# Editing a helical minibinder against a SPOR domain protein

Our target was a SPOR domain-containing protein from Arsenophonus, possibly just one domain of it. The site spanned several strands, their adjoining loops and a flanking helix.

Here is the target sequence: MVSQNNPANPSSMKSASVATERYFVQIGALSDQAKAAAWQQAVSKKLNTPGRIQPFNNIYRVQLGPFQNAKIAEQIQNKILIELNQSSIIINTK

And here is the 91-residue minibinder we started from: DNMDELAKEIVEDQLNPKFLKLLGDIANEAIKNDDLSVEEKLFYVADHYTAISFLRKNAGDSPEAQKVIKELERQYKIAYRLYKKKKKALQ

Predicted starting complex, target first:
């Protein structure tokens, strides 16, 4: 039986993932679209990483990505912690 | 630099009671809808988690911020439990 006890260990899972999966790192959820865009752009510039705003129910999710594998997303998540002293969450989507 | 000033502006928005209500309404929808996918539940978790992280970093000492963080943490714990339950059910 293969162990599934470590959902935060994406390198082994990501190698076996469905071909269309994309990964994002969410760094914020803001109520102001212009401020969300400004924050995303500032972080993307600081980390030299693409990003986007995902609108949802009058909030604006600030995300970095897309990334094709979770290991890259983890590296970015670690950079956010070190350089911004903030936590973030890796999101995988189709 | 400009990021410090922008962070202050974002904190003001996040301390507004309207923001807490907005995230609370999202969490209540997640509780009421048993059919949400793992991905949908994860977004609710991410919204609260990142809002809390931002406030702790940028406004964590103020009494007003502590009150907001505490309520967001309560909502986050609910969203996280639902996410874990759904993820485990799919294993």

All the structures and binding outcomes that follow were computed, and none was measured.

## Trial 1: p.Phe54Trp

We began in the binder's third helix, where Phe54, resting against target Trp39, became tryptophan. Computed binding stayed about level. The larger ring kept that contact and added target Gln86, so there seemed to be room for bulk but little reward.

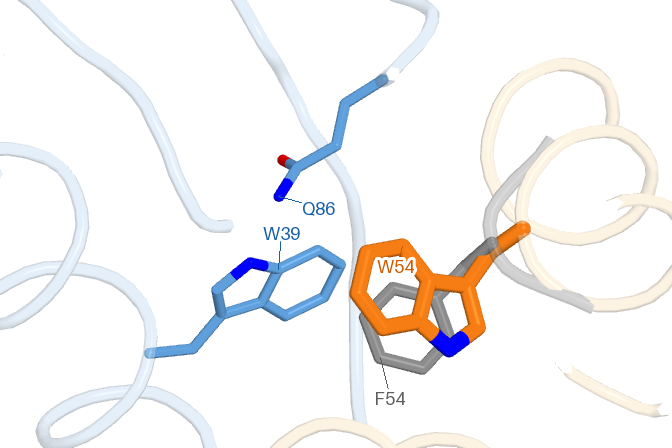
The p.Phe54Trp edit, with the old side chain gray, the new one orange, and target Trp39 and Gln86 blue. The close-ups each come from a single predicted structure, whose polar contacts are dashed; only those that persist from model to model count as bonds in the text.

## Trial 2: p.Asn58Ala

One turn along, binder Asn58, which grazed target Gln86, became alanine. This design underperformed the best design so far in silico. Alanine had no lasting target contact, though losing so faint a touch hardly explained the drop.

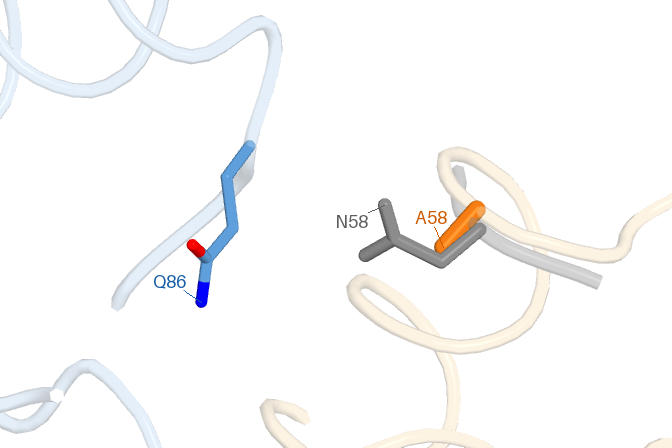
Binder p.Asn58Ala beside target Gln86.

## Trial 3: p.Asp47Lys

Binder Asp47 formed a salt bridge with target Arg61, hydrogen-bonded to target Gln26 and touched the target's Ala29 and Ile59. With lysine there, computed binding went down sharply. No reliable binding arrangement emerged. Reversing the charge probably turned attraction to Arg61 into repulsion.

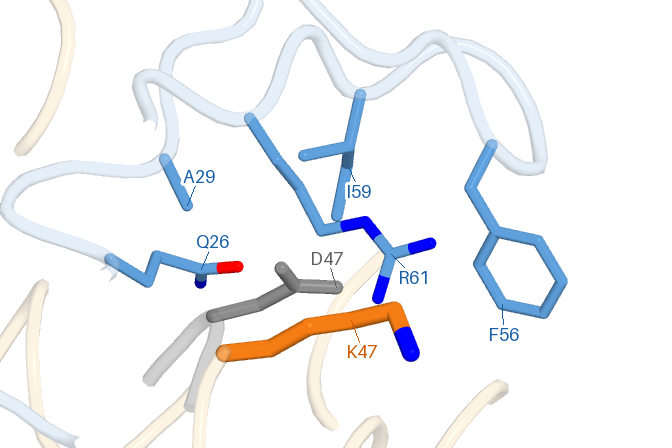
Binder p.Asp47Lys with target Gln26, Ile59 and Arg61.

## Trial 4: p.Lys57Arg

Binder Lys57, lying against target Asn85 and Gln86, became arginine. In silico, little changed. Arginine kept Asn85 and exchanged Gln86 for a hydrogen bond to the backbone of target Leu84, apparently an even trade.

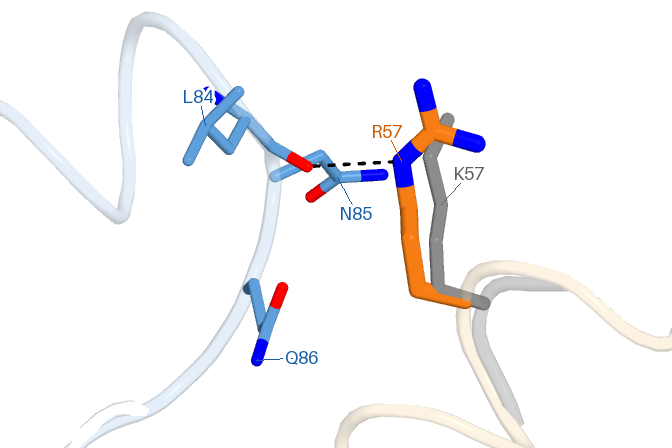
Binder p.Lys57Arg near target Leu84, Asn85 and Gln86.

## Trial 5: p.Asp47Arg

Back at binder Asp47, the partner of target Gln26 and Arg61, the replacement was arginine. It underperformed by a wide margin in silico, and the binder could not be placed with confidence. As with lysine, a positive charge facing Arg61 in place of the salt bridge was the likely cause.

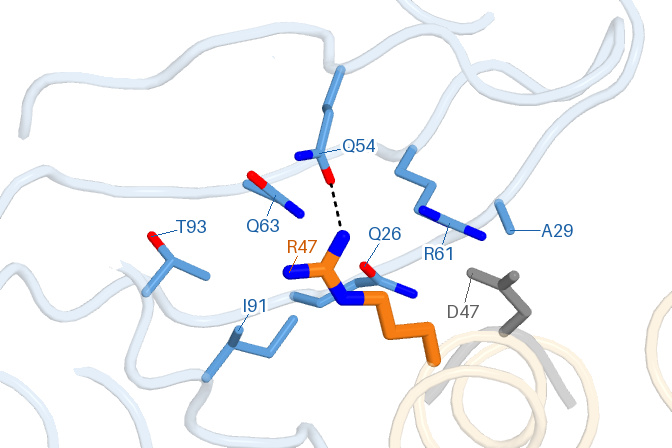
Binder p.Asp47Arg among target Gln26, Gln54 and Arg61.

## Trial 6: p.Tyr49Ser

Binder Tyr49, on the third helix, lay along target Ser87, Ser88 and Ile89, hydrogen-bonding to Ser87. Shrinking it to serine left computed binding roughly unchanged. Only the Ile89 contact survived, which suggested that the ring and its hydrogen bond were dispensable.

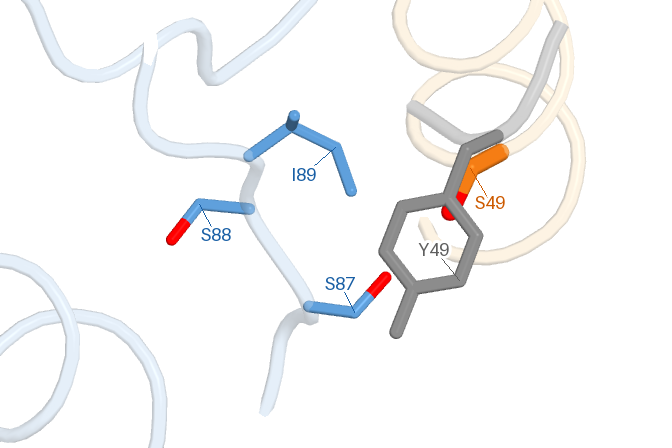
Binder p.Tyr49Ser against target Ser87, Ser88 and Ile89.

## Trial 7: p.Phe43Asp

On the same helix, binder Phe43 covered target Gln54, Arg61, Ile91 and Thr93. Aspartate took its place, and computed binding held about steady. The new residue only brushed Arg61 and Ile91. Perhaps attraction to the arginine offset the lost aromatic surface.

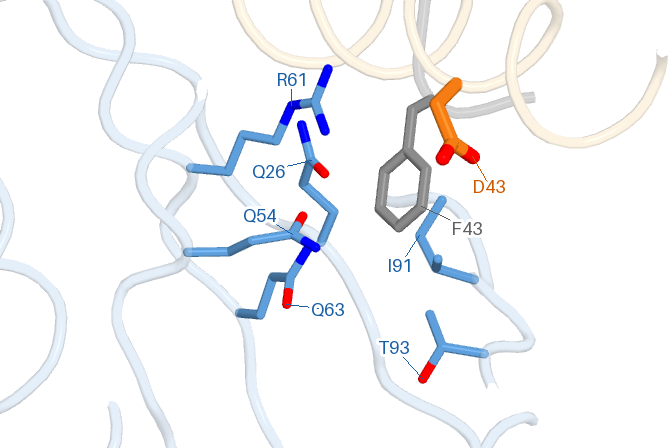
Binder p.Phe43Asp with target Gln54, Arg61, Ile91 and Thr93.

## Trial 8: p.Lys87Trp

Over in the fourth helix, binder Lys87 had no persistent target contact. It became tryptophan, and computed binding went down. The ring merely skimmed target Ile90, while binder Asp47 lost touch with target Ile59. The added bulk may have shifted the binder without finding a pocket.

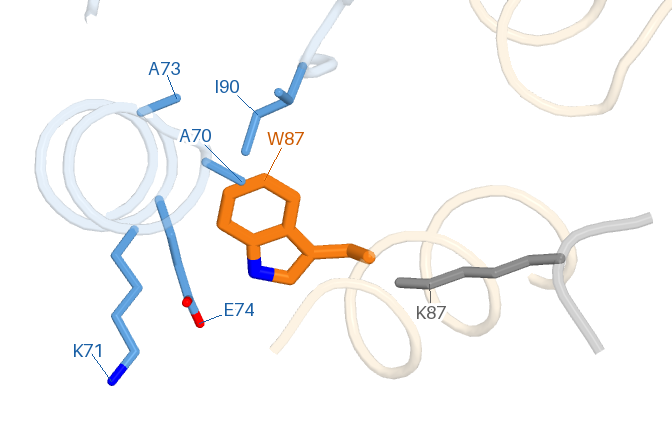
Binder p.Lys87Trp near target Glu74 and Ile90, with the old binder overlaid on the new pose.

## Trial 9: p.Asp47Trp

Next, tryptophan replaced binder Asp47, opposite target Gln26 and Arg61. The result was a steep fall in computed binding. The ring lay against target Phe56, Ile59 and Arg61, but made neither the salt bridge nor the hydrogen bond. Because tryptophan is uncharged, repulsion could not explain all three results here. The missing carboxylate was the likely common cause.

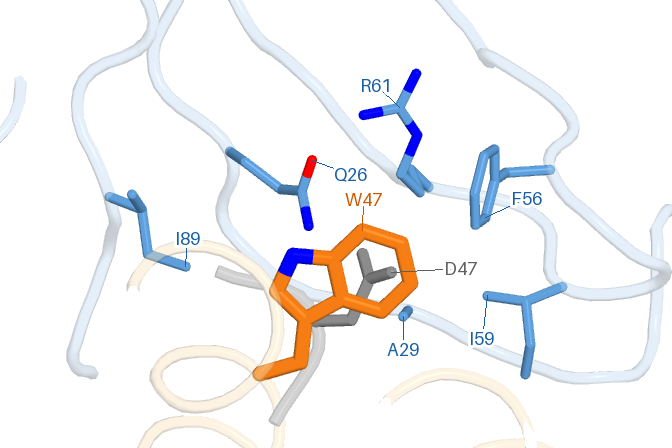
Binder p.Asp47Trp facing target Phe56, Ile59 and Arg61.

## Trial 10: p.Glu39Gln

Early in the third helix, binder Glu39 lightly touched target Asn92. Its neutral counterpart, glutamine, performed about equally in silico. The amide hydrogen-bonded to the Asn92 backbone, but at the rim of a site, such a bond may simply have replaced one to water.

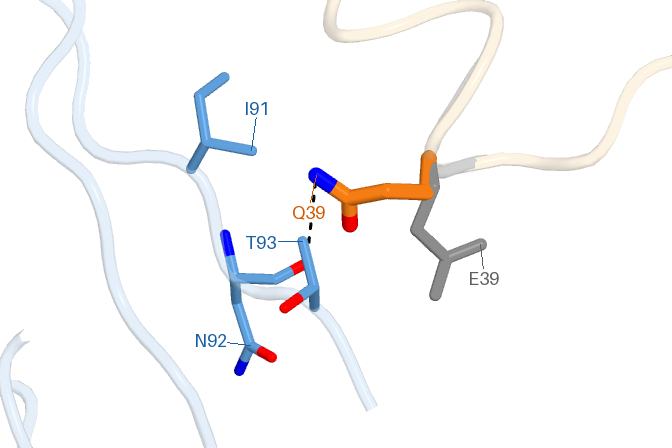
Binder p.Glu39Gln beside target Ile91, Asn92 and Thr93.

## Trial 11: p.Gln14Arg

In the first helix, binder Gln14, in faint contact with target Ala29 and Leu30, became arginine. The variant underperformed in silico. Arginine hydrogen-bonded to the Ala29 backbone, but binder Met3 and Leu6 both left target Trp39. Fitting the longer side chain may have displaced the helix.

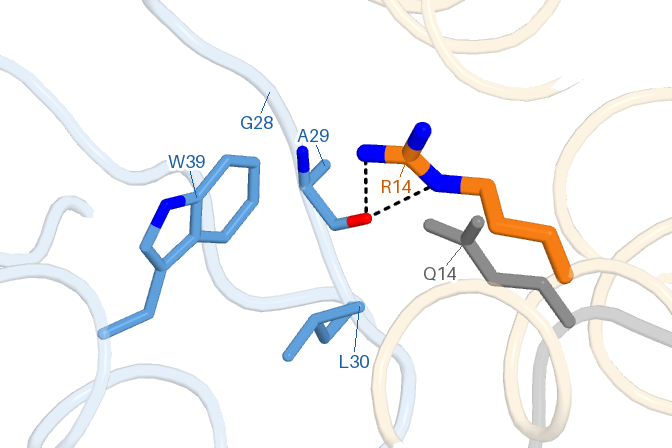
Binder p.Gln14Arg with target Ala29, Leu30 and Trp39.

## Trial 12: p.Glu9Lys

Binder Glu9, also in the first helix, leaned on target Lys35 and was changed to lysine. Computed binding scarcely moved. The contact persisted despite the charge reversal, and with no salt bridge to lose, this position probably depended little on charge.

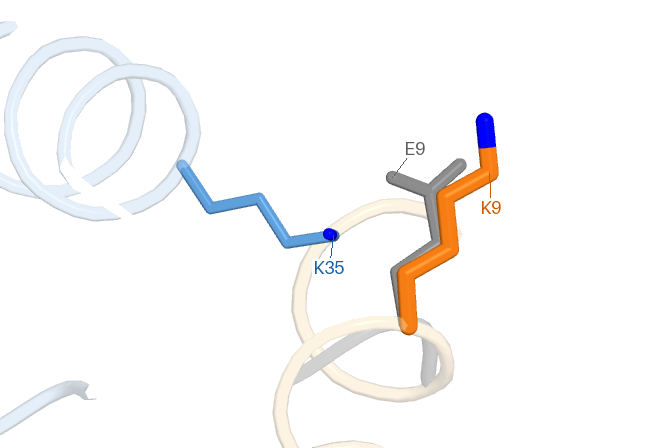
Binder p.Glu9Lys next to target Lys35.

## Trial 13: p.Leu42Met

Binder Leu42, on the third helix against target Ile91, became methionine. The two designs were about even in silico. Methionine met target Ile89 instead, so one hydrophobic contact seemed to stand in for another.

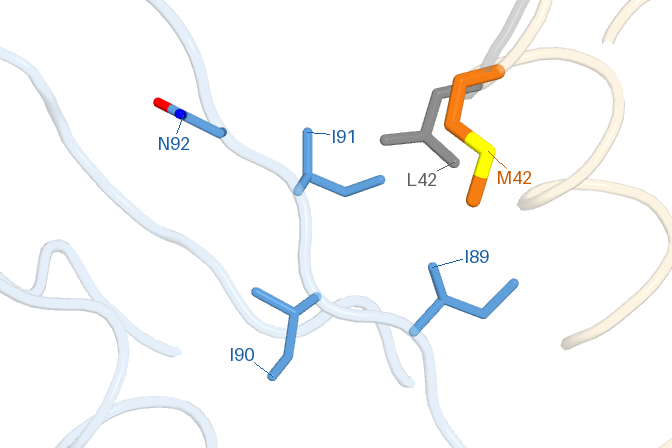
Binder p.Leu42Met near target Ile89 and Ile91.

## Trial 14: p.Leu6Tyr

Binder Leu6 sat against Lys35, Ala38 and Trp39 of the target's helix. Tyrosine here made no clear difference to computed binding. It kept Ala38 and Trp39 and reached target Ala42 in place of Lys35, plausibly covering a similar nonpolar patch. The starting sequence remained the best design so far.

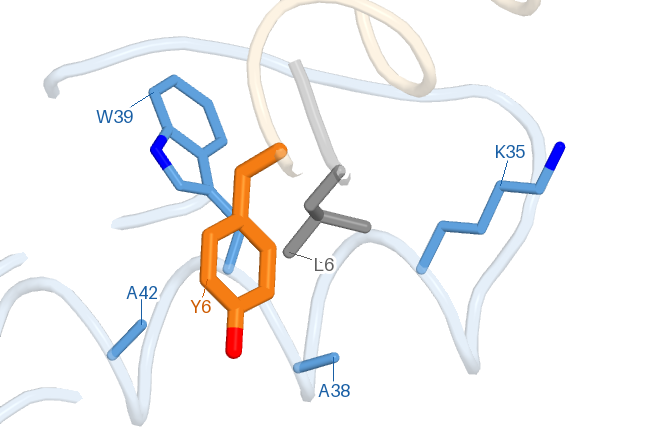
Binder p.Leu6Tyr along target Ala38, Trp39 and Ala42.

## Trial 15: p.Leu22Ala

In the second helix, binder Leu22 touched target Asn58 and Ile59. It was trimmed to alanine, and computed binding went up. This became the best design so far, and the edit was carried forward.

Alanine kept only the contact with target Asn58. Meanwhile, binder Asp13 gained contact with target Leu30 and hydrogen bonds to target Ser31. The smaller residue may have let the binder settle more comfortably. However, those Asp13 contacts had also appeared in trials that brought no gain, so they could not explain this one alone.

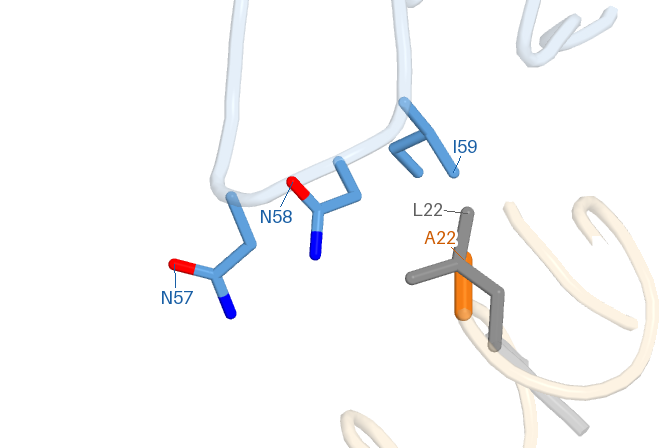
Binder p.Leu22Ala opposite target Asn57, Asn58 and Ile59.

## Trial 16: p.Leu6Glu

In this new background, binder Leu6 touched target Ala38 and Trp39. With glutamate there, the design underperformed the best design so far in silico. Glutamate still met Trp39 and hydrogen-bonded to its backbone, but lost Ala38. Since tyrosine had been tolerated, the patch probably preferred nonpolar surface to a charge.

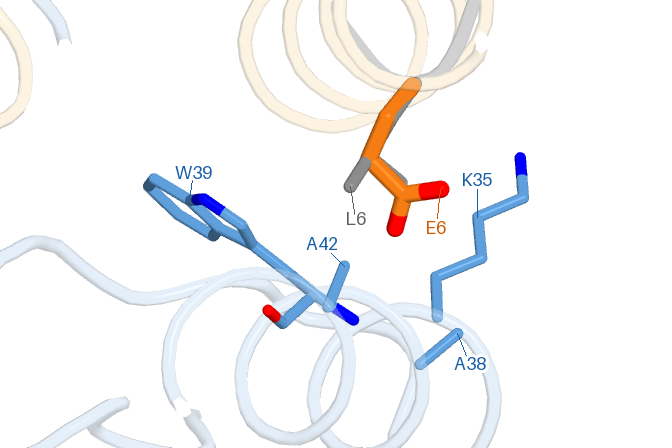
Binder p.Leu6Glu beside target Ala38 and Trp39.

## Trial 17: p.Phe19Arg

Binder Phe19, on the second helix, nestled among target Ala29, Leu30, Ser31 and Ile59. Changing it to arginine sent computed binding far down. Arginine retained Ser31 and hydrogen-bonded to the Ala29 backbone, but gave up Leu30 and Ile59. A polar bond apparently could not repay that lost hydrophobic packing.

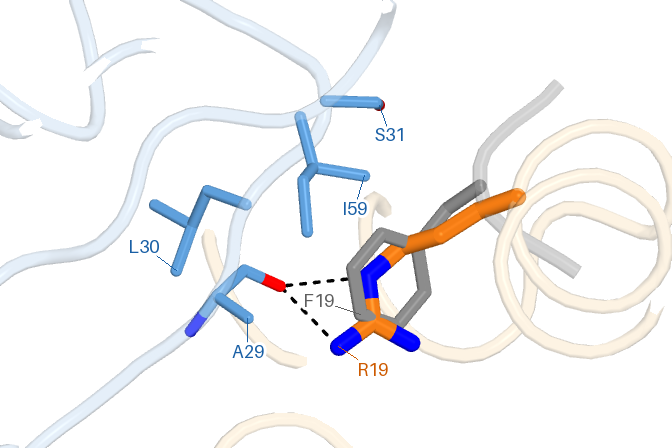
Binder p.Phe19Arg among target Ala29, Leu30, Ser31 and Ile59.

## Trial 18: p.Tyr44Met

Binder Tyr44, on the third helix against target Phe56, became methionine. This variant outperformed the best design so far in silico and took its place. Methionine touched the same Phe56, so the contacts alone did not explain the gain. A flexible, nonpolar chain may have fitted that ring better.

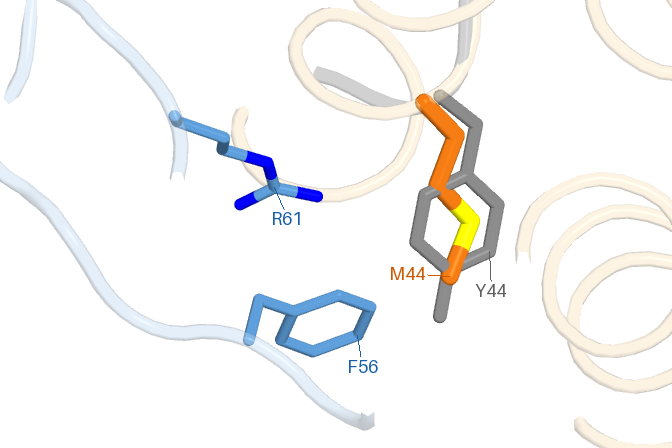
Binder p.Tyr44Met with target Phe56 and Arg61.

## Trial 19: p.Glu40Asp

A turn away, binder Glu40, which had no stable target contact, was shortened to aspartate. Computed binding was essentially the same, and the edit was not kept. Aspartate found no partner either, and retaining the charge presumably left the interface undisturbed.

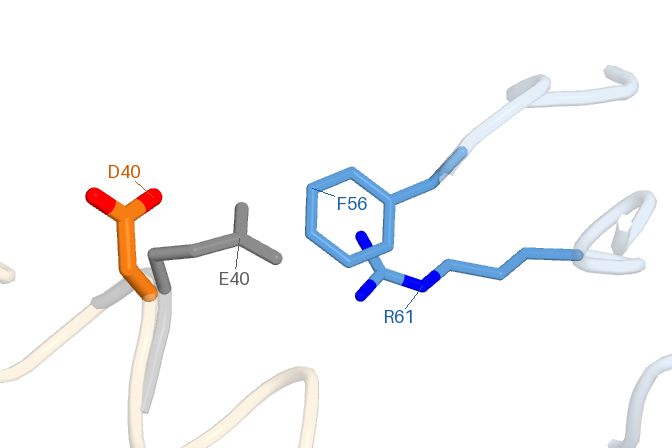
Binder p.Glu40Asp shown with target Phe56 and Arg61.

## The design with p.Leu22Ala and p.Tyr44Met

The overall best design carried p.Leu22Ala and p.Tyr44Met. It far outperformed the starting design in silico, and its interface was predicted with confidence.

Here is its sequence: DNMDELAKEIVEDQLNPKFLKALGDIANEAIKNDDLSVEEKLFMVADHYTAISFLRKNAGDSPEAQKVIKELERQYKIAYRLYKKKKKALQ

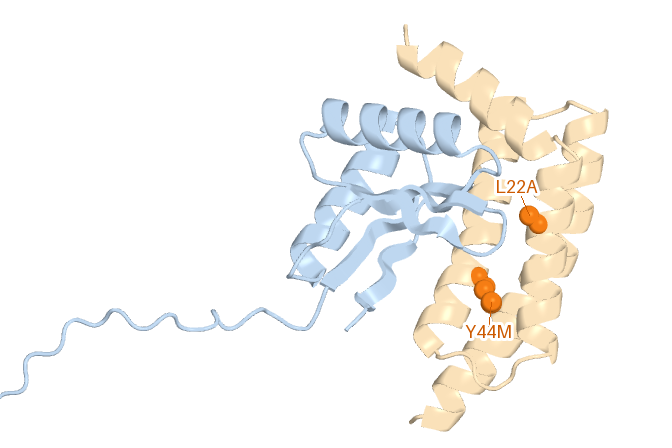
The whole final complex, with the target pale blue, the binder pale orange, and binder Ala22 and Met44 as orange spheres.

## What the predictions favored

So what did this target want from a binder? Above all, the predictions favored aspartate at binder position 47, paired with target Arg61 and Gln26, and a hydrophobic ring at position 19, against target Leu30 and Ile59, although only arginine was tried as an alternative there.

Around those anchors, they favored a small residue at binder position 22 beside target Asn58, methionine at 44 against target Phe56, and leucine or tyrosine at 6 against target Trp39. Binder positions 9, 39, 40, 42, 43, 49, 54 and 57 each tolerated the one replacement tried, even where contacts were lost.

The predictions argued against positive charge or a bulky ring at binder position 47, arginine at 14 or 19, glutamate at 6, alanine at 58 and tryptophan at 87. A new hydrogen bond from an edited side chain to the target's backbone never raised computed binding. Both gains came from smaller side chains facing the target's stretch from Phe56 to Ile59.